Scientist: The target is a bacterial DUF6884 domain-containing protein.

Target sequence: MKAHGGAGQDATGTGPPQSSSVFLVSCVSQKRSARSKARDLYISPWFVKAHGYIERTGMPWFILSAQYGLLEPDAEVEPYERTLNTMAVAQRREWARRVLEQLEPRLASVQQIVLLAGMRYREFLVPRLSAVCRVEVPLEGLGIGKQLHWFDIHAGVRP

Starting minibinder: MSKAEQKARLRRIYGRKLRRVRERMRALIASGNGTEEEDDRLWAEYARIMRAFRREMAAVDAQ

Predicted structure:
């Protein structure tokens, strides 16, 4: 889980920016019923696969929480019912503004953001983030089944 | 001046500029009176400063 500089030693500031990439992963509705670390709170198959994929990369990551905004994976949090699905557009914009405020102090050191998030979570983030760094949305346009498959094929060797 | 010294100088210069815009964005949010247009203008300023910073940092690396 620790991002280590060993893999990026050939990236002397002009090399590939993968060593300075950060994942943002949206929360899901299915949650544990008790206080837990944020990384363990979300229990849907989608989140489990996304989490597993991210851990294999060793890159830093944060959770996009409908309740808490930008959420550290190791933060202890209470389960919650809030969802962007029930927010009006103005509320979603305000949520995104909060997330951007929380993320802003890190942006100077981040070359790329990889968003693993649905449309409602990314709609007001992508335009602003794209203005300051590279943004990838690898699951864009994929239905849930194809998203799950994407995590599987990036998980390593196929038989 | 070494590449490391040049980068440190750039971080100080641009760090101050970014902090000033950050404080203005936070003040707008705290006021509760910010319009979407004002918010967009502040982010555009932030983005312009950040892009200039990244461009100058890349130029140092290319020396």
């Amino acid at each position: 889980m620790k991002a280590h500089g060993g893999a990026g030693q050939d990236a002397t500031g002009t090399g590939p920016p993968q060593s300075s990439s950060v994942f943002l992963v949206s929360c899901v509705s299915q949650k544990r019923s008790a206080r837990s670390k944020a990384r363990d709170l979300y229990i849907s198959p989608w989140f489990v696969k996304a989490h597993g994929y991210i851990e294999r990369t060793g890159m830093p990551w944060f959770i996009l929480s409908a309740q808490y905004g930008l959420l550290e994976p190791d933060a202890e949090v209470e389960p919650y019912e809030r969802t962007l699905n029930t927010m009006a557009v103005a509320q979603r914009r305000e949520w995104a503004r909060r997330v951007l405020e929380q993320l802003e102090p890190r942006l100077a050191s981040v070359q790329q953001i990889v968003l693993l998030a649905g449309m409602r979570y990314r709609e007001f983030l992508v335009p602003r983030l794209s203005a300051v760094c590279r943004v990838e949305v690898p699951l864009e346009g994929l239905g849930i089944g194809k998203q799950l498959h994407w995590f599987d094929i990036h998980a390593g060797v196929r038989p | 001046m070494s590449k490391a010294e040049q980068k440190a100088r750039l971080r100080r210069i641009y760090g101050r500029k970014l902090r000033r815009v950050r404080e203005r964005m936070r003040a707008l949010i705290a006021s509760g009176n910010g319009t979407e247009e004002e918010d967009d203008r502040l982010w555009a300023e932030y983005a312009r400063i950040m892009r200039a910073f990244r461009r100058e940092m890349a130029a140092v690396d290319a020396q």

All structures and binding outcomes here come from computed predictions, not measurements.

In the first trial, what does the binder mutation D61F do?

Colleague: It is predicted to bind better and becomes the working design. D61, near the end of binder helix 2, has no lasting target contact, whereas phenylalanine rests against the target's P16 and P17. Aromatic rings pair well with prolines, which may explain the gain, though contacts also rearrange elsewhere.

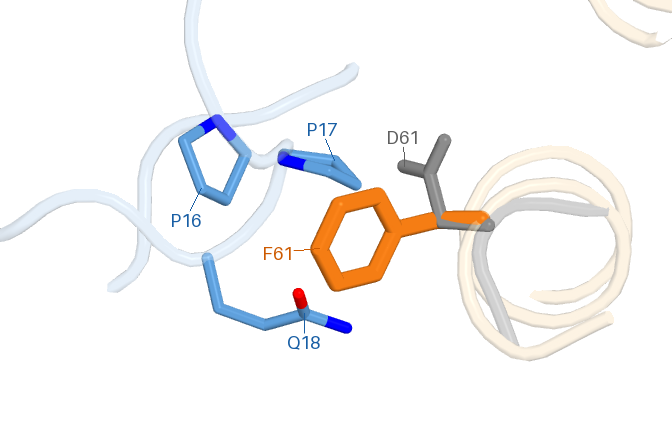
D61F beside target P16, P17 and Q18, with the old binder overlaid on the new pose; old side chains are gray, new ones orange and target residues blue. Each close-up shows one of several predicted models, with close polar atoms joined by dashes; the discussion ignores those that don't recur across predictions.

Scientist: What about E36P, at the start of helix 2?

Colleague: Predicted binding is far worse. The binder's E36 forms a salt bridge with target R93, while proline only leans on that arginine, and the pose shifts. Losing the charge pair may unsettle this version of the binder.

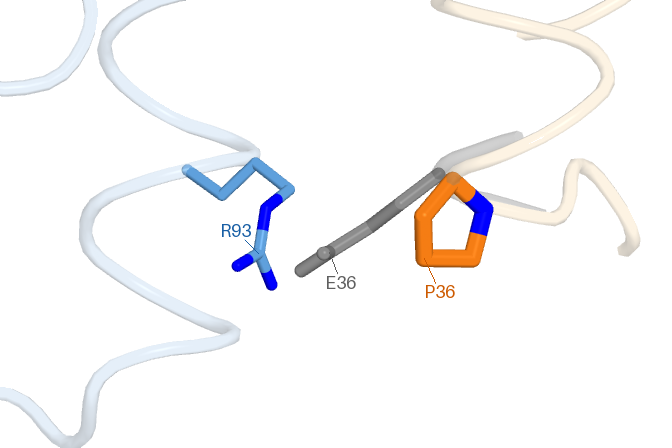
E36P and target R93, with the old binder overlaid on the new pose.

Scientist: And M25Q, M57W and F61E together?

Colleague: The trio is predicted to bind better, so all three carry forward. On helix 1, Q25 only grazes target R97, as methionine does. E61 gives up the proline contacts, but W57 lies against target A108 and S109, which M57 doesn't steadily reach. A broad ring covering small residues is a plausible gain, although the trial doesn't isolate it.

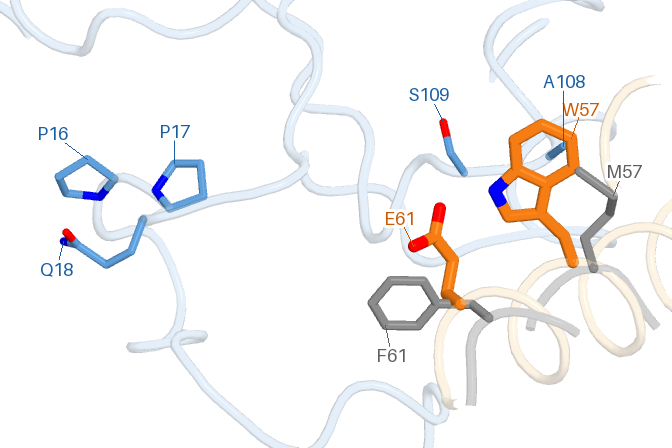
F61E and M57W with target P16, P17, Q18, A108 and S109.

Scientist: How does A47M fare, midway along helix 2?

Colleague: Predicted binding stays about the same, so alanine remains. A47 touches target A131, and methionine also reaches target R128 and V132. There seems to be room for a flexible, uncharged chain, but no reward for it.

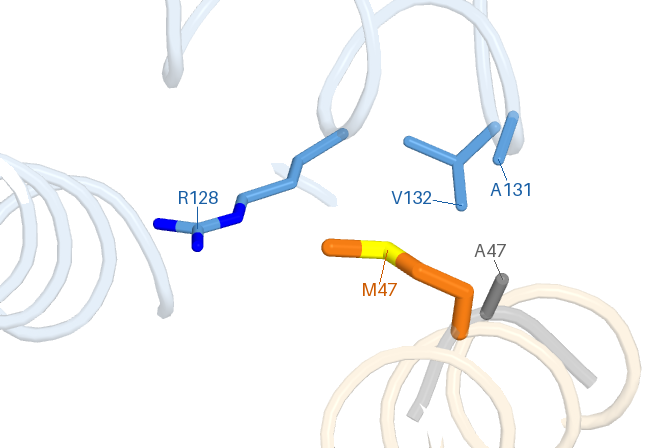
A47M with target R128, A131 and V132.

Scientist: What happens with R54K, farther along that helix?

Colleague: It makes little predicted difference, and arginine stays. The binder's R54 hydrogen-bonds to the target backbone at L107, V110 and V132. Lysine keeps the bonds to L107 and V110 and still lies against A108 and V132. Either long, positive side chain apparently suits the backbone oxygens where this target helix ends.

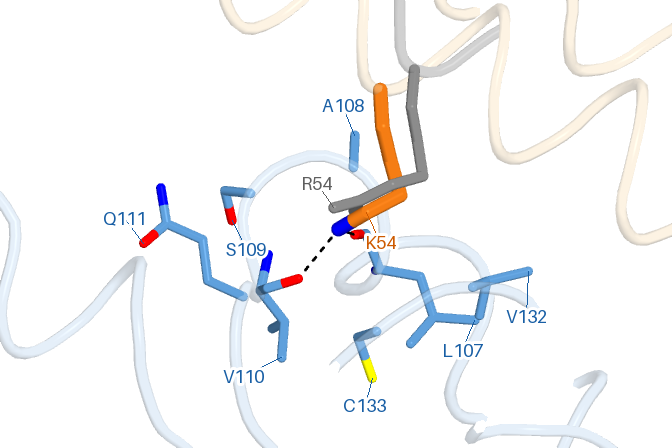
R54K with target L107 through Q111, V132 and C133.

Scientist: Suppose R22Q, E36F and R54H come together.

Colleague: That design is predicted to bind far worse, in a different pose. On helix 1, Q22 loses arginine's salt bridges to target E101 and E104. F36 replaces the bridge to target R93 with simple contact. The shorter H54 bonds to the backbone of target A108 in place of arginine's partners. Polar links weaken all along the interface, so no single mutation can take the blame.

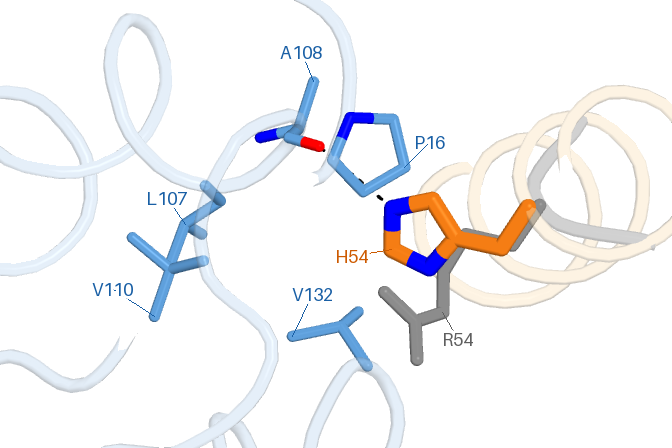
R54H with target P16, L107, A108, V110 and V132, the old binder overlaid on the new pose.

Scientist: What does M50F do?

Colleague: The prediction is for worse binding. M50, on helix 2, nestles against the target's hydrophobic L107 and V132. Phenylalanine keeps both and reaches target E104, but the binder's Y46 stops resting against E104 and its A47 loses target A131. The rigid ring may crowd a spot that methionine can bend to fit.

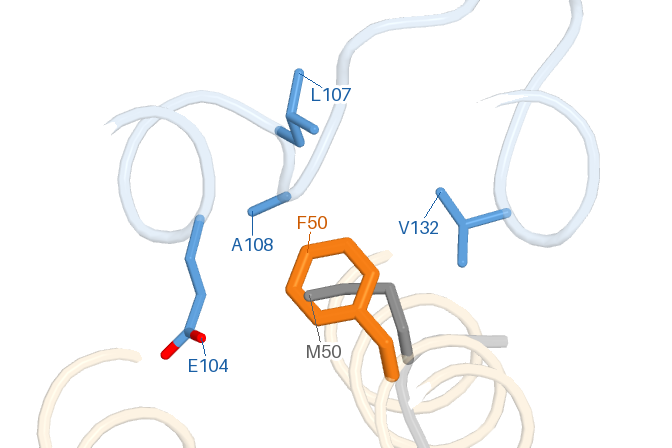
M50F with target E104, L107, A108 and V132.

Scientist: And M50N, at the same position?

Colleague: It is predicted to bind far worse. Asparagine touches target V132 but loses L107, and the binder's R54 no longer leans on target L107 and C133. A short polar group probably covers this greasy patch poorly. Taken with phenylalanine, that suggests both shape and hydrophobicity count here.

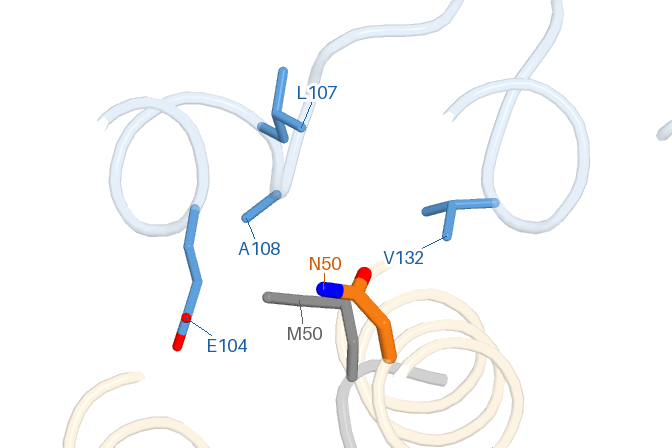
M50N with target E104, L107, A108 and V132.

Scientist: How about R11Q, early in helix 1?

Colleague: Predicted binding is essentially unchanged, and the mutation isn't kept. R11 hydrogen-bonds to the backbone of target P105, while glutamine finds no regular partner. That bond appears dispensable, perhaps because water can readily replace it at the interface's edge.

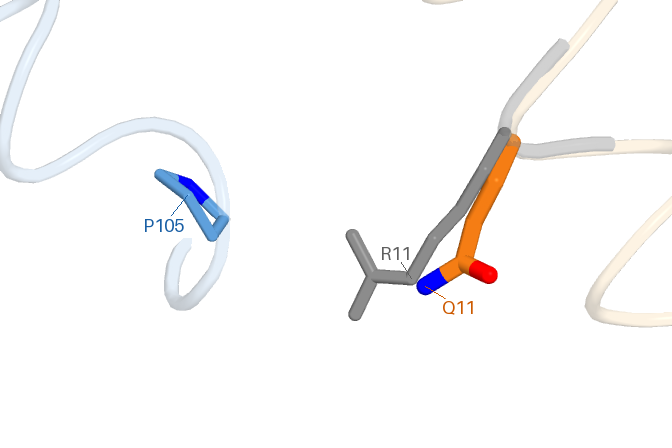
R11Q and target P105.

Scientist: What if R11M, A47V and M50F are combined?

Colleague: Together they are predicted to bind far worse. M11 swaps the hydrogen bond for nonpolar contact with target P105, V47 still touches target A131, and F50 again reaches target E104. The binder's R54 also loses some close contacts. The drop exceeds that of M50F alone, so the other mutations seem to add a cost, perhaps because branched valine sits poorly in a helix.

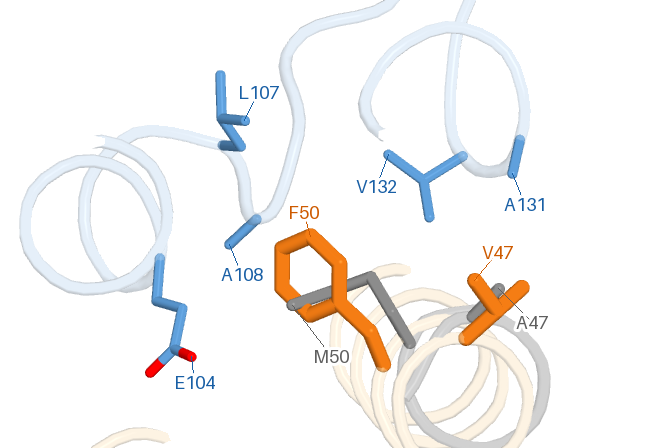
M50F and A47V with target E104, L107, A108, A131 and V132.

Scientist: And A47R alone?

Colleague: Binding is predicted to be far worse. Arginine touches target A131 just as alanine does, so the local contacts don't explain it. Farther off, the binder's D39 loses a salt bridge to target R93, and its R26 leaves target R97. Since methionine is tolerated, positive charge near target R128 is a likelier problem than length.

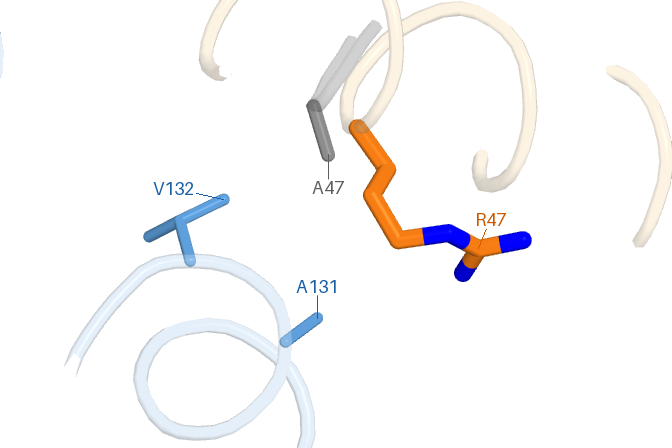
A47R with target A131 and V132.

Scientist: What comes of L18I, Y46H and A47I?

Colleague: They are predicted to bind far worse, and the binder can't be placed reliably, so the new contacts are unknown. In the working design, L18 and Y46 both rest against target E104, Y46 also hydrogen-bonds to it, and A47 meets target A131. Histidine may fall short of tyrosine's reach and the branched isoleucines may fit badly, but these effects can't be separated.

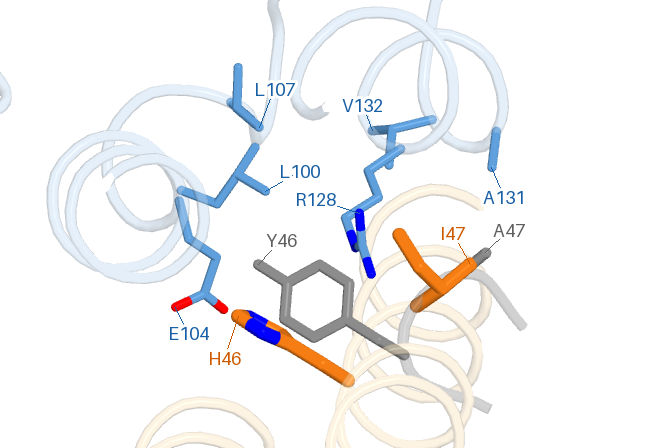
A47I and Y46H with target L100, E104, L107, R128, A131 and V132.

Scientist: How do R26Y, R51W and F53L fare?

Colleague: This set is predicted to bind worse. Y26, on helix 1, stays against target R97 but trades a salt bridge with target E101 for a hydrogen bond. On helix 2, W51 keeps the bond to target A131's backbone and adds contact with V132, while L53 touches target A108 as phenylalanine does. The binder's R54 stops leaning on target L107 and V132, and its D39 loses the bridge to target R93. Those indirect losses might outweigh the gains.

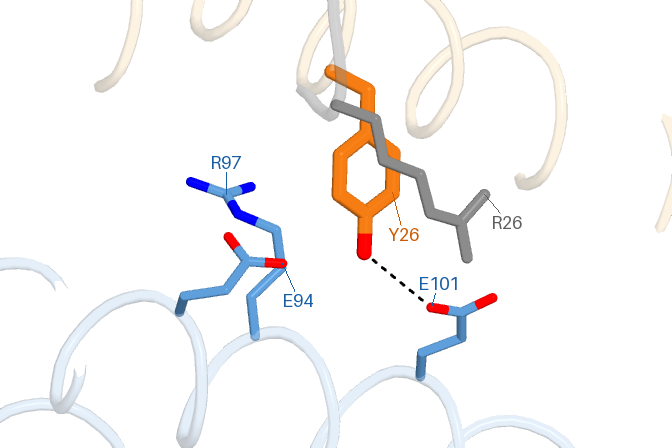
R26Y with target E94, R97 and E101.

Scientist: And M50E, R51I and R54F?

Colleague: Predicted binding is far worse, with no trustworthy placement of the binder. Glutamate brings charge to the position facing target L107 and V132. Isoleucine and phenylalanine side chains can't supply the hydrogen bonds that R51 and R54 make to the target backbone. Any of these mismatches could contribute.

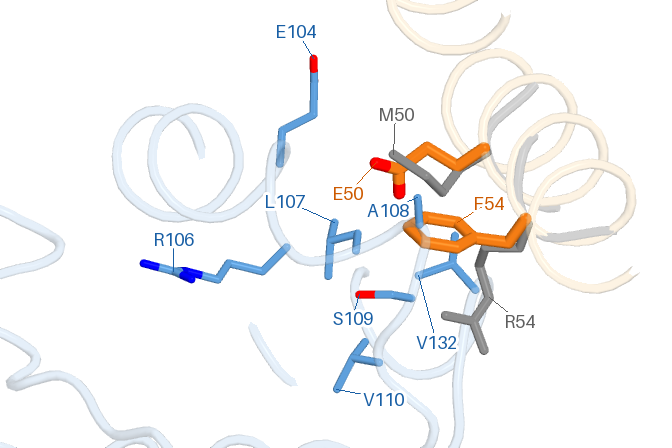
R54F and M50E near target E104, L107, A108, V110 and V132, with the variant overlaid on the earlier design's pose.

Scientist: What does R26K change?

Colleague: Predicted binding holds roughly level, so arginine stays. Both side chains lie against target R97 despite sharing its charge, but lysine lacks the salt bridge to target E101. That bridge seems optional, perhaps because the binder's R22 also pairs with E101.

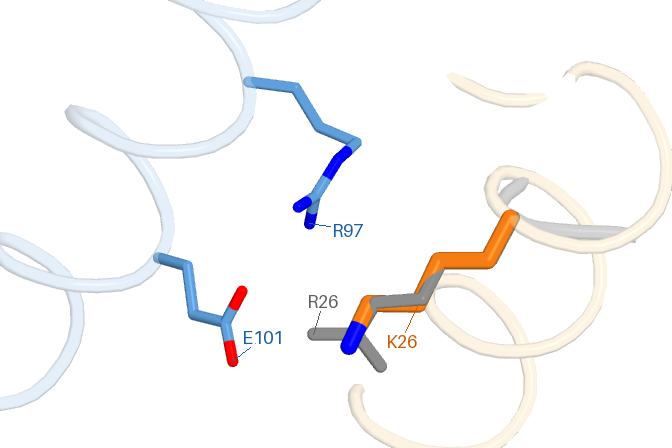
R26K with target R97 and E101.

Scientist: What about I29F, E36P and W43F together?

Colleague: The combination is predicted to bind better and becomes the working design. On helix 1, I29 only skims target E94 and R97, whereas F29 settles against target A90 and E94. On helix 2, F43 keeps tryptophan's contacts with target L100 and R128, leaves R97 and gains A131. P36 hardly meets target R93, but the binder's D40 now forms a salt bridge with it.

Scientist: Why would E36P behave differently here than on its own?

Colleague: Perhaps D40 takes over the charge pairing while the new rings improve the fit, and proline is often tolerated at a helix's start. No single mutation can be credited, and the proline may still carry a cost.

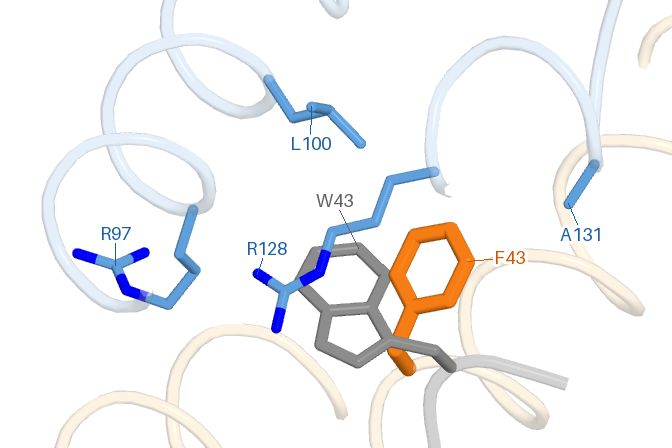
W43F with target R97, L100, R128 and A131.

Scientist: From there, what do F29L, A47E and F53I do?

Colleague: They are predicted to bind far worse, and the binder's position becomes uncertain. The mutations remove the ring resting on target A90 and E94 and the ring on target A108. They also put a charge where A47 lightly brushes target A131 and V132. Lost coverage or a poorly accommodated charge could be responsible.

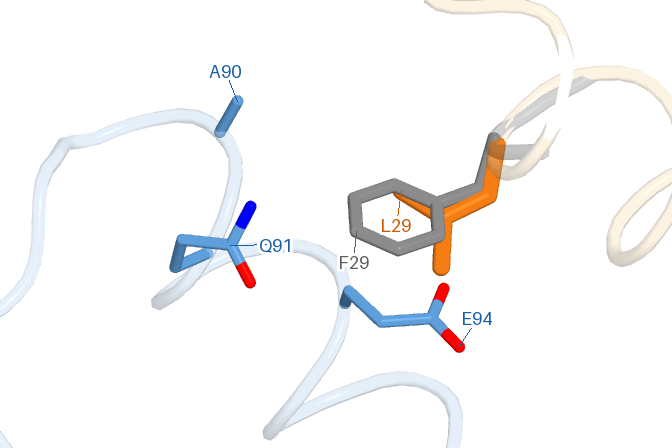
F29L with target A90, Q91 and E94, the variant overlaid on the earlier design's pose.

Scientist: Which design is best overall?

Colleague: The one carrying M25Q, I29F, E36P, W43F, M57W and D61E relative to the start. It is predicted to bind far better than the starting binder, with a confidently modelled interface.

Final sequence: MSKAEQKARLRRIYGRKLRRVRERQRALFASGNGTPEEDDRLFAEYARIMRAFRREWAAVEAQ

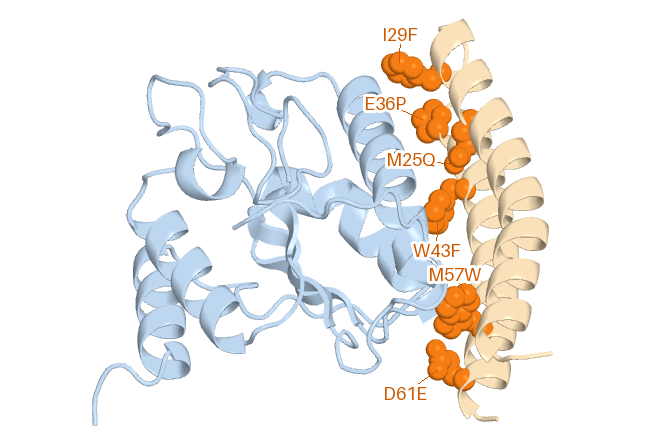
The final complex, with the target pale blue, the binder pale orange and side chains that differ from the start as orange spheres.

Scientist: So what does this target want from a binder?

Colleague: The predictions favor a hydrophobic center with well-matched polar partners around it. At binder position 50, flexible methionine suits target L107 and V132. Position 54 takes arginine or lysine to bond with the neighboring target backbone, and 47 does well with alanine or methionine.

The best design also puts aromatic rings at 29 against target A90 and E94, at 43 against L100, R128 and A131, and at 53 and 57 around A108, though none is tested alone. Binder R22 pairs with target E101 and E104, Y46 bonds to E104, and R51 bonds to A131's backbone. Acidic residues at binder 39 and 40 meet the target's arginines, R93 and R128. The hydrogen bond from binder R11 and the salt bridge from R26 each look expendable.

The predictions argue against a rigid ring or short polar group at 50, arginine at 47, and removing the acid at 36 without compensating changes. Extra contacts alone don't ensure better predicted binding, so judge each side chain by how it fits and what it does to its neighbors.